Q: The target is a polymerase nucleotidyl transferase domain-containing protein from Thermococcaceae: MNSREKLIKELIERGRKQYLMIKNYHLYLPSIKKACEKIFGNCEVYVFGSVLTGKFTAGSDVDLLIKVPNPPKSLRAKAEVEAKIEELAGLPDYHPFEFHIVDEEGFKWYVEKLKIKLKRVS

The starting antibody Fv, numbered sequentially along each chain, is: VH: EVQLVQSGAEVKKPGESLKISCKGSGYNFNLRIVGWVRQMPGKGLEWMGIIYFRQGAARYSPSFQGQVTISADKSITTAYLQWSSLKASDTAMYYCARGMLIDLSWEFDLWGQGTLVTVSS VL: DIVMTQTPLSSPVTLGQPASISCRSSQSLENINGINFLSWLQQRPGQPPRLLIYEASNRASGVPDRFSGSGAGTDFTLKISRVEAEDVGVYYCMQSIQYPFTFGGGTKVEIK

Predicted complex (target, then binder):
Amino acid sequence: MNSREKLIKELIERGRKQYLMIKNYHLYLPSIKKACEKIFGNCEVYVFGSVLTGKFTAGSDVDLLIKVPNPPKSLRAKAEVEAKIEELAGLPDYHPFEFHIVDEEGFKWYVEKLKIKLKRVS
Amino acid sequence: EVQLVQSGAEVKKPGESLKISCKGSGYNFNLRIVGWVRQMPGKGLEWMGIIYFRQGAARYSPSFQGQVTISADKSITTAYLQWSSLKASDTAMYYCARGMLIDLSWEFDLWGQGTLVTVSS
Amino acid sequence: DIVMTQTPLSSPVTLGQPASISCRSSQSLENINGINFLSWLQQRPGQPPRLLIYEASNRASGVPDRFSGSGAGTDFTLKISRVEAEDVGVYYCMQSIQYPFTFGGGTKVEIK
Repeated sequence: MNSREKLIKELIERGRKQYLMIKNYHLYLPSIKKACEKIFGNCEVYVFGSVLTGKFTAGSDVDLLIKVPNPPKSLRAKAEVEAKIEELAGLPDYHPFEFHIVDEEGFKWYVEKLKIKLKRVS
Repeated sequence: EVQLVQSGAEVKKPGESLKISCKGSGYNFNLRIVGWVRQMPGKGLEWMGIIYFRQGAARYSPSFQGQVTISADKSITTAYLQWSSLKASDTAMYYCARGMLIDLSWEFDLWGQGTLVTVSS
Repeated sequence: DIVMTQTPLSSPVTLGQPASISCRSSQSLENINGINFLSWLQQRPGQPPRLLIYEASNRASGVPDRFSGSGAGTDFTLKISRVEAEDVGVYYCMQSIQYPFTFGGGTKVEIK
């Protein structure tokens, strides 16, 4: 198999694995919630978006709304928190989860402005 | 086995650019945070900066801010340290290290072999 | 930035005798849960750094039990109960409680 064929095969496999993670997103939620609880103490985790409607592709995200008392306030602080969540939850380098980390006011913004149906994680 | 493999030694002249690499490899390898550490000849260790690998967000120690660029290519599990214009004072050994989260602290228990950079006229 | 101060700068030791290295930080390294974000690294001549102790007192995998760490807050100690020839090198403390992470100046352990 030449270098180009090998790369194409790896990209297809990566896409297939991401699609399977999206389809089976519920299997990852307990460990993600546990990670957030360790970082923040109290947290509430919700799922929204295309994963709830079943209208998703390998390029889709699994959108998580995470309500915590003290969310990160800068892009660098957010990057650190996300890296800690990923490590604690054992997520692979390529994963479909999108973390929307907010306080109570930000949570109200999502609910009131976006009017998106949320599914609470336990 | 998990490893960090750095690019080879470099001999450069002042004013030249340079990009050195740190590649992670091994079964079930995940790279969350990578740091770069400088050791000048006969001197101690200095943190230069870190990068959150998936996010691509770099943080620099104050004395290195604006002096180097830390970047990552997630697709090949590689971190980079880059100079746009080398100085003779950049002559040093450069180590990369991967952080693993234990409890809530980053612990750097995996280190590359080092890259010797020599900058002289 | 948190300043890390190590003493002594050099510790010549007779084989089989103890060595003790002190590290002091300009700010507490203890988080709200009582965990001290202090590590000790060993660098043997010509080698990359190696993690010895994490969270002030926990030995990393493969580290002999003659190495022990203690302390809390701003004052920390690394002890080698019986120095062996392979322990020659430079020892660094490092804090990871806040960015930027910082090292102590190092302590050279050598056989006299």

Where do they meet?

A: Mainly along a target helix bearing Glu80, Glu86 and Glu87, and the following loop around Asp93. Heavy-chain Arg32, Arg54 and Arg59 pair with these acids, while heavy-chain Tyr52, Leu101 and Trp106 rest against the helix. All structures and outcomes here come from computation, not from laboratory measurement.

Q: What does heavy-chain N30T do in CDR-H1?

A: Predicted binding is unchanged. Asparagine and threonine both merely graze the target loop near Asp93, so the starting design remains the incumbent.

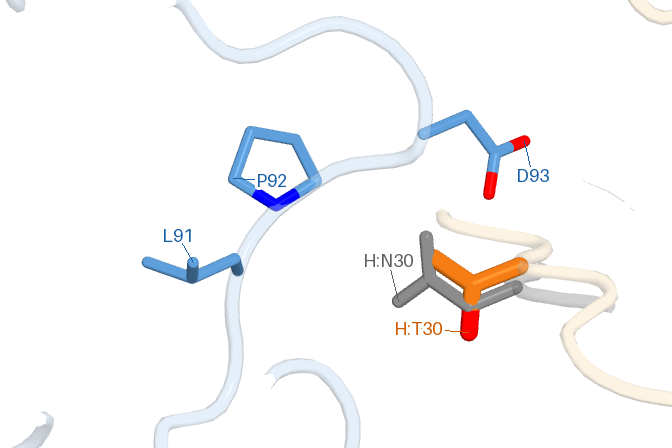
Heavy-chain N30T, old side chain gray and new orange, with target Leu91, Pro92 and Asp93 in blue. Only one of the repeated predictions is pictured each time, with dashes for its possible hydrogen bonds; the text counts only contacts that most of the models share.

Q: And heavy-chain Y52V/Q55M/L101E/L104M?

A: This candidate is a far poorer predicted binder, with no reliable pose. It removes the Tyr52 ring and Gln55's hydrogen bond to target Glu86, and may put an acid beside target Glu87. Any of these could contribute.

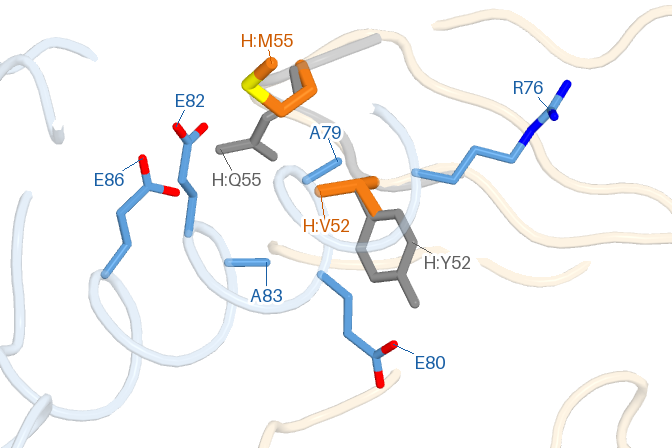
Heavy-chain Y52V/Q55M overlaid on the earlier pose, near target Ala79, Glu80 and Glu86.

Q: What about heavy-chain R59W in CDR-H2?

A: It is predicted to improve binding and becomes the incumbent. Tryptophan gives up the salt bridge to target Glu80 but still lies against target Arg76, and heavy-chain Asn30 gains a hydrogen bond to the target's Asp93 backbone. An aromatic face may suit the neighboring arginine, at least in this setting.

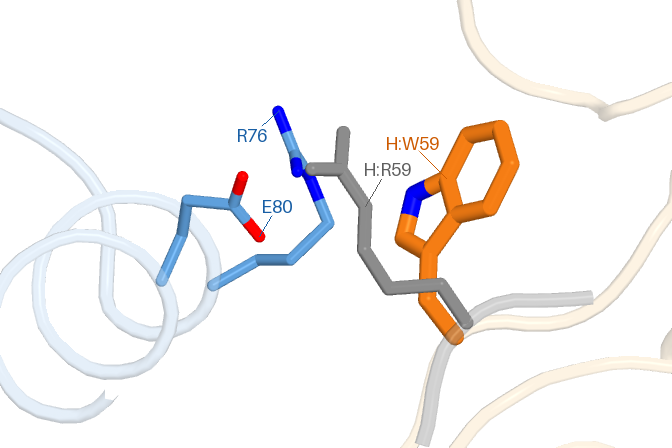
Heavy-chain R59W with target Arg76 and Glu80.

Q: How does heavy-chain Y52P/M100L fare?

A: Predicted binding is sharply reduced, and the pose is uncertain. Met100 only brushes target Glu87, whereas Tyr52 covers target Ala79, Glu80 and Ala83. Proline, which removes that ring and constrains the backbone, is the likelier cause, though it is not isolated.

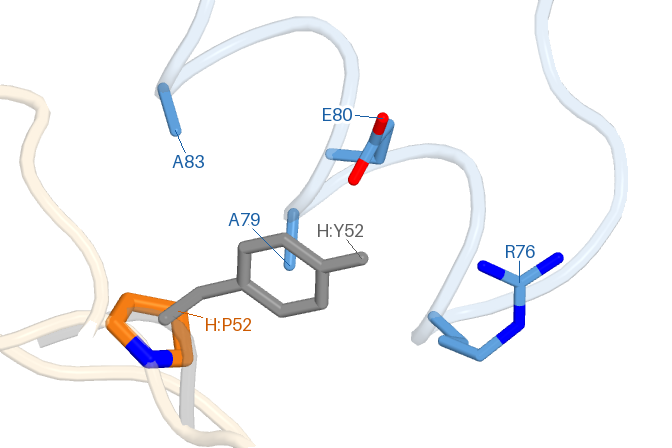
Heavy-chain Y52P overlaid on the earlier pose, near target Ala79, Glu80 and Ala83.

Q: Does heavy-chain A57V in CDR-H2 matter?

A: Its predicted effect is neutral, so it is not kept. Alanine hardly reaches target Ala79, while valine contacts both Ala79 and Arg76, but the extra contact brings no clear benefit.

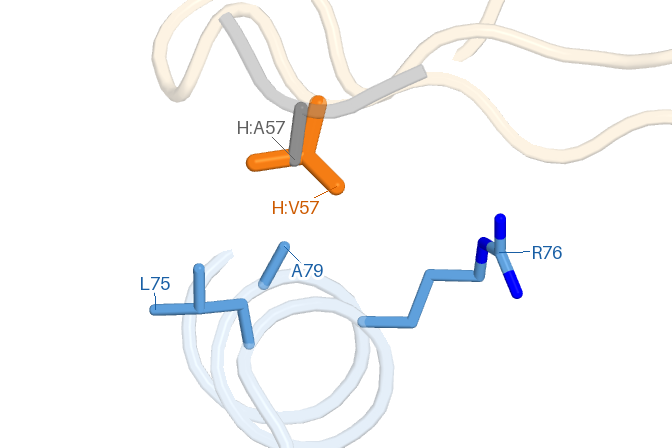
Heavy-chain A57V with target Leu75, Arg76 and Ala79.

Q: What happens with heavy-chain W59R/G99L/L104F/F108M?

A: It is computed to be highly unfavorable and cannot be placed reliably. In the incumbent, Trp59 meets target Arg76, and Leu104 meets target Lys38 and Ile39. Gly99 and Phe108 lack stable target contacts, but changing them might reshape CDR-H3.

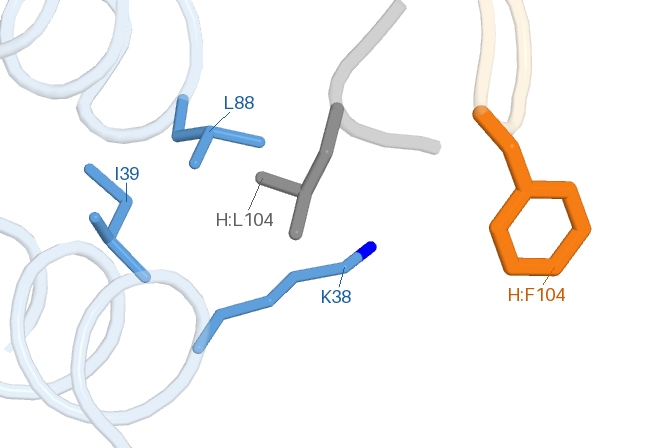
Heavy-chain L104F overlaid on the earlier pose, near target Lys38, Ile39 and Leu88.

Q: And heavy-chain Y52F?

A: Predicted binding is about the same, and the incumbent stays. Phenylalanine covers target Ala79, Glu80 and Ala83 as tyrosine does, while light-chain Tyr99 gains a hydrogen bond to that glutamate. The ring seems to matter more than its hydroxyl.

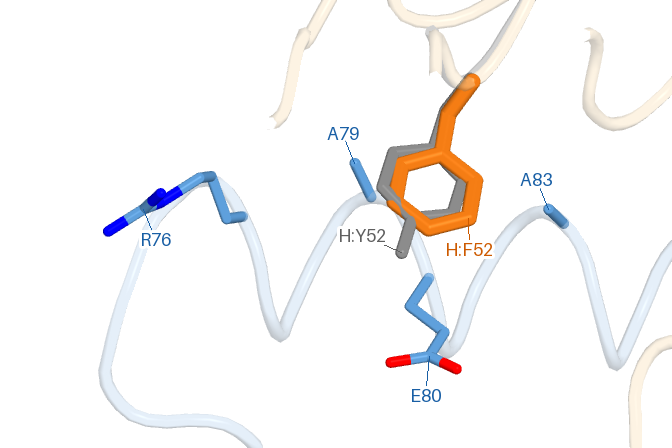
Heavy-chain Y52F with target Ala79, Glu80 and Ala83.

Q: What does heavy-chain A57V/M100R give?

A: A better predicted binder, and both mutations carry forward. Val57 sits against target Leu75 and Ala79, while Arg100 in CDR-H3 turns a glancing contact with target Glu87 into a salt bridge. Since A57V alone is neutral, the new charge pair probably drives the gain, perhaps helped by valine.

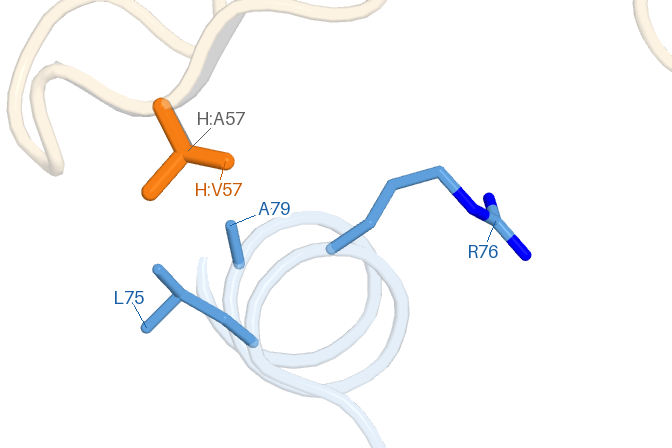
Heavy-chain A57V beside target Leu75, Arg76 and Ala79.

Q: How about heavy-chain Q55N/V57E/W59R/R100F?

A: The predicted effect is strongly negative, with no trustworthy pose. Phenylalanine cannot keep the salt bridge to target Glu87, glutamate brings charge toward nonpolar target Leu75 and Ala79, and asparagine may fall short of target Glu86. Their effects cannot be separated.

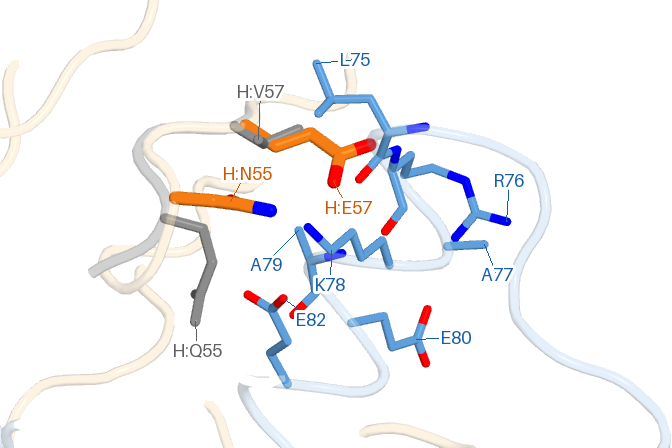
Heavy-chain Q55N/V57E overlaid on the earlier pose, near target Leu75, Ala79 and Glu82.

Q: And heavy-chain R54K/R100E/L101I/L104W?

A: It is predicted to impair binding severely, leaving the new contacts unknown. Glu100 would plausibly repel target Glu87. The candidate also alters Arg54, which bonds to target Glu86, Asp93 and His95, and both CDR-H3 leucines.

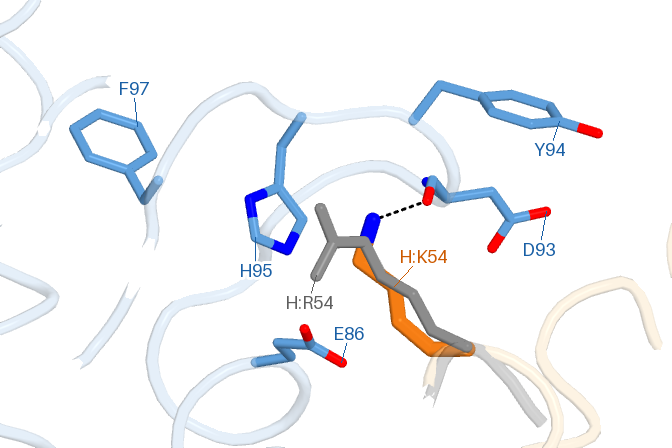
Heavy-chain R54K with target Glu86, Asp93 and His95.

Q: What does heavy-chain L31Y/R32M do in CDR-H1?

A: Predicted binding is greatly reduced. Methionine still touches target Glu86 and Glu87, but loses arginine's salt bridges to target Glu87 and Asp93 and its hydrogen bonds to the target backbone. Heavy-chain positions 30 and 31 also lose their bonds to Asp93. Removing a cation from this acidic patch is a likely cause, though tyrosine may contribute.

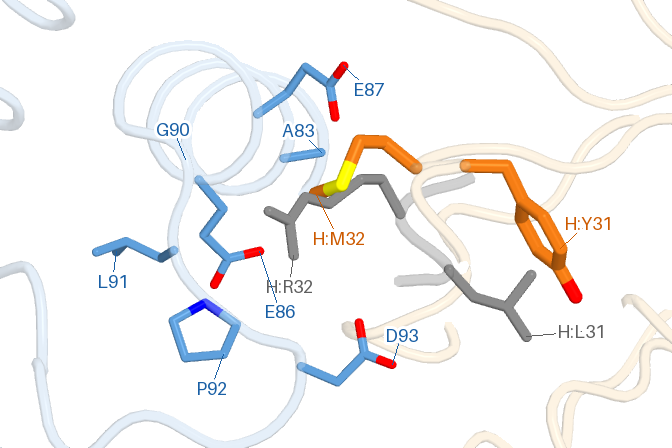
Heavy-chain L31Y/R32M with target Glu86, Glu87 and Asp93.

Q: What about heavy-chain L31K/R54K?

A: It is a much poorer predicted binder, without a dependable pose. In the incumbent, the Leu31 backbone bonds to target Asp93, and Arg54 links the target's helix and loop. Net positive charge rises, so charge alone seems insufficient.

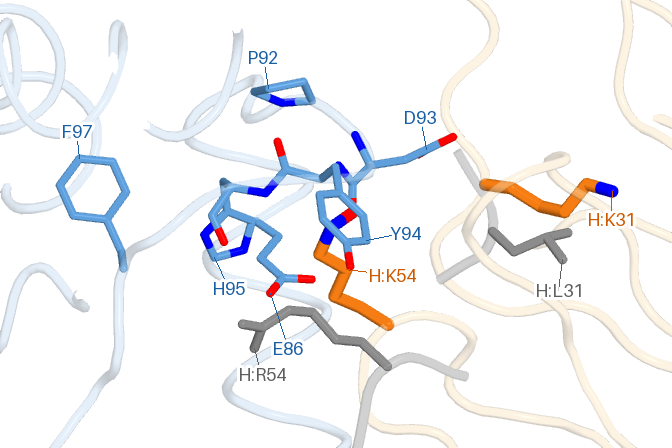
Heavy-chain L31K/R54K with target Glu86, Asp93 and His95.

Q: And heavy-chain R54N?

A: Predicted binding is unchanged, so Arg54 stays. Asparagine replaces the salt bridge to target Glu86 with a hydrogen bond and still reaches the target's Asp93 backbone, though not His95. Heavy-chain framework Lys74 trades a bond to target Tyr94 for one to Asp93. Position 54 apparently can do without a charge.

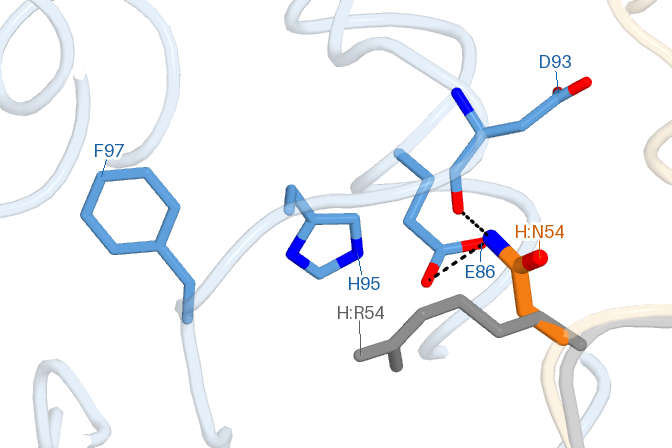
Heavy-chain R54N with target Glu86, Asp93 and His95.

Q: How does heavy-chain L31R/Y52M/Q55F/L101W compare?

A: It is computed to be very unfavorable, and its placement is unresolved. Position 52 loses its ring, position 55 loses its hydrogen-bonding amide, and tryptophan may crowd leucine's place against target Lys84, Glu87 and Leu88. No single cause is established.

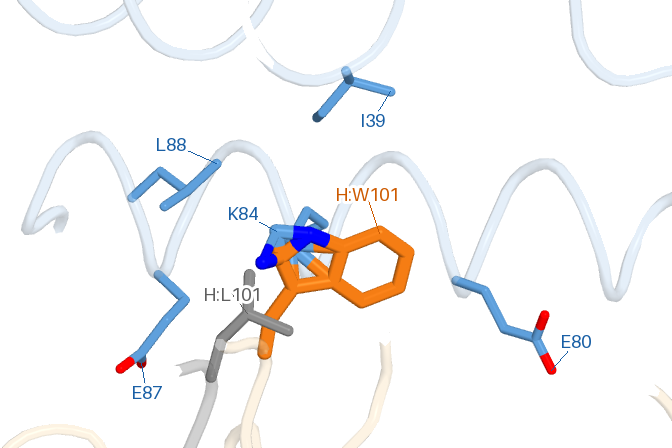
Heavy-chain L101W with target Lys84, Glu87 and Leu88.

Q: What about heavy-chain N30T/A58T/W59R/G99L?

A: Predicted binding is improved, making this the incumbent. Thr58 gains a hydrogen bond to target Arg76 through its own backbone, and Arg59 bonds to Arg76's backbone while preserving the packing. Thr30 loses asparagine's bond to target Asp93, and Leu99, like glycine, has no lasting target contact.

Elsewhere, heavy-chain Tyr52, Gln55 and Val57 gain helix contacts, while heavy-chain Arg32 and Arg54 lose bonds to the target backbone. CDR-H2 may be better seated, but no mutation earns the credit alone. W59R/G99L also appears in an earlier, far poorer candidate, so context seems important.

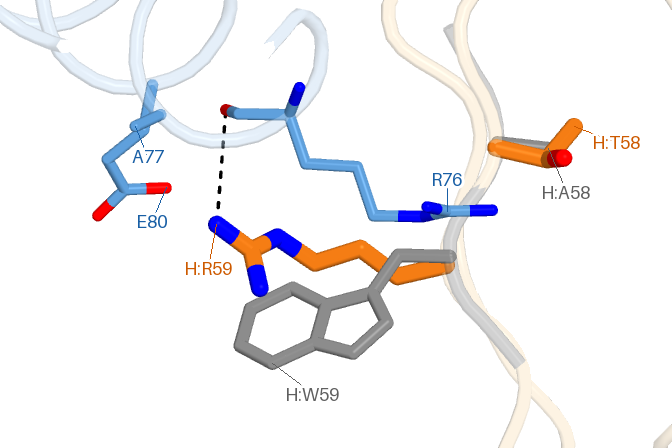
Heavy-chain A58T/W59R with target Arg76, Ala77 and Glu80.

Q: And heavy-chain R32I/V57I/R59Y/D103L?

A: The predicted effect is large and negative, with no credible pose. Isoleucine cannot reproduce Arg32's salt bridges to target Glu87 and Asp93, a plausible cause. Asp103 only skims target Leu88, but the mutations near target Arg76 could also matter.

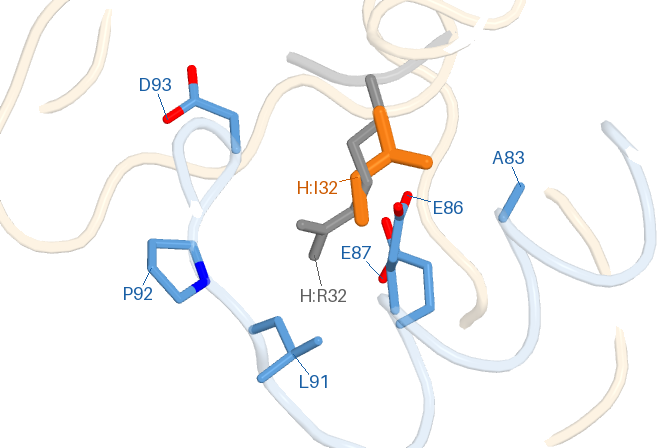
Heavy-chain R32I with target Glu86, Glu87 and Asp93.

Q: Which design is best overall?

A: The one carrying heavy-chain N30T/A57V/A58T/G99L/M100R, with position 59 back to arginine. It is a far better predicted binder than the start and has a confidently modelled interface: VH: EVQLVQSGAEVKKPGESLKISCKGSGYNFTLRIVGWVRQMPGKGLEWMGIIYFRQGVTRYSPSFQGQVTISADKSITTAYLQWSSLKASDTAMYYCARLRLIDLSWEFDLWGQGTLVTVSS VL: DIVMTQTPLSSPVTLGQPASISCRSSQSLENINGINFLSWLQQRPGQPPRLLIYEASNRASGVPDRFSGSGAGTDFTLKISRVEAEDVGVYYCMQSIQYPFTFGGGTKVEIK

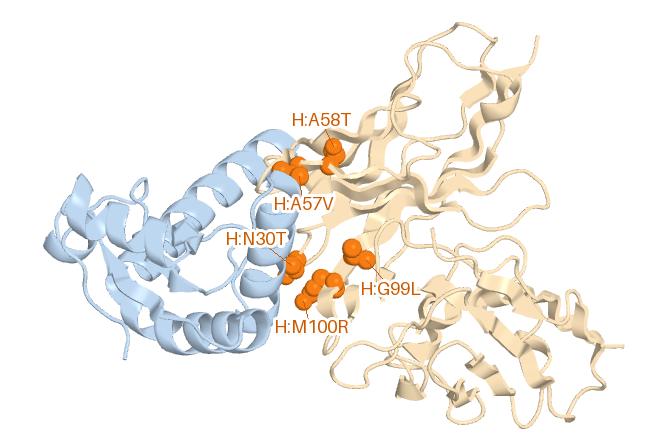
The final complex, target pale blue and binder pale orange, with side chains that differ from the start as orange spheres.

Q: What does this target want from a binder?

A: The predictions favor arginines at heavy-chain positions 32 and 100, both pairing with target Glu87 and the former also with Asp93. Along the helix, they favor an aromatic ring at heavy-chain position 52, with heavy-chain Val57, Leu101 and Trp106 supplying further packing, although Trp106 is never varied. Heavy-chain positions 54 and 55 appear to suit hydrogen-bond donors facing the target's acids, and position 59 takes tryptophan or arginine against target Arg76, depending on the accompanying mutations.

They disfavor candidates that remove heavy-chain Arg32 or the ring at 52, or put acids at heavy-chain positions 57, 100 or 101. Those warnings all come from combined mutations, so each remains an inference.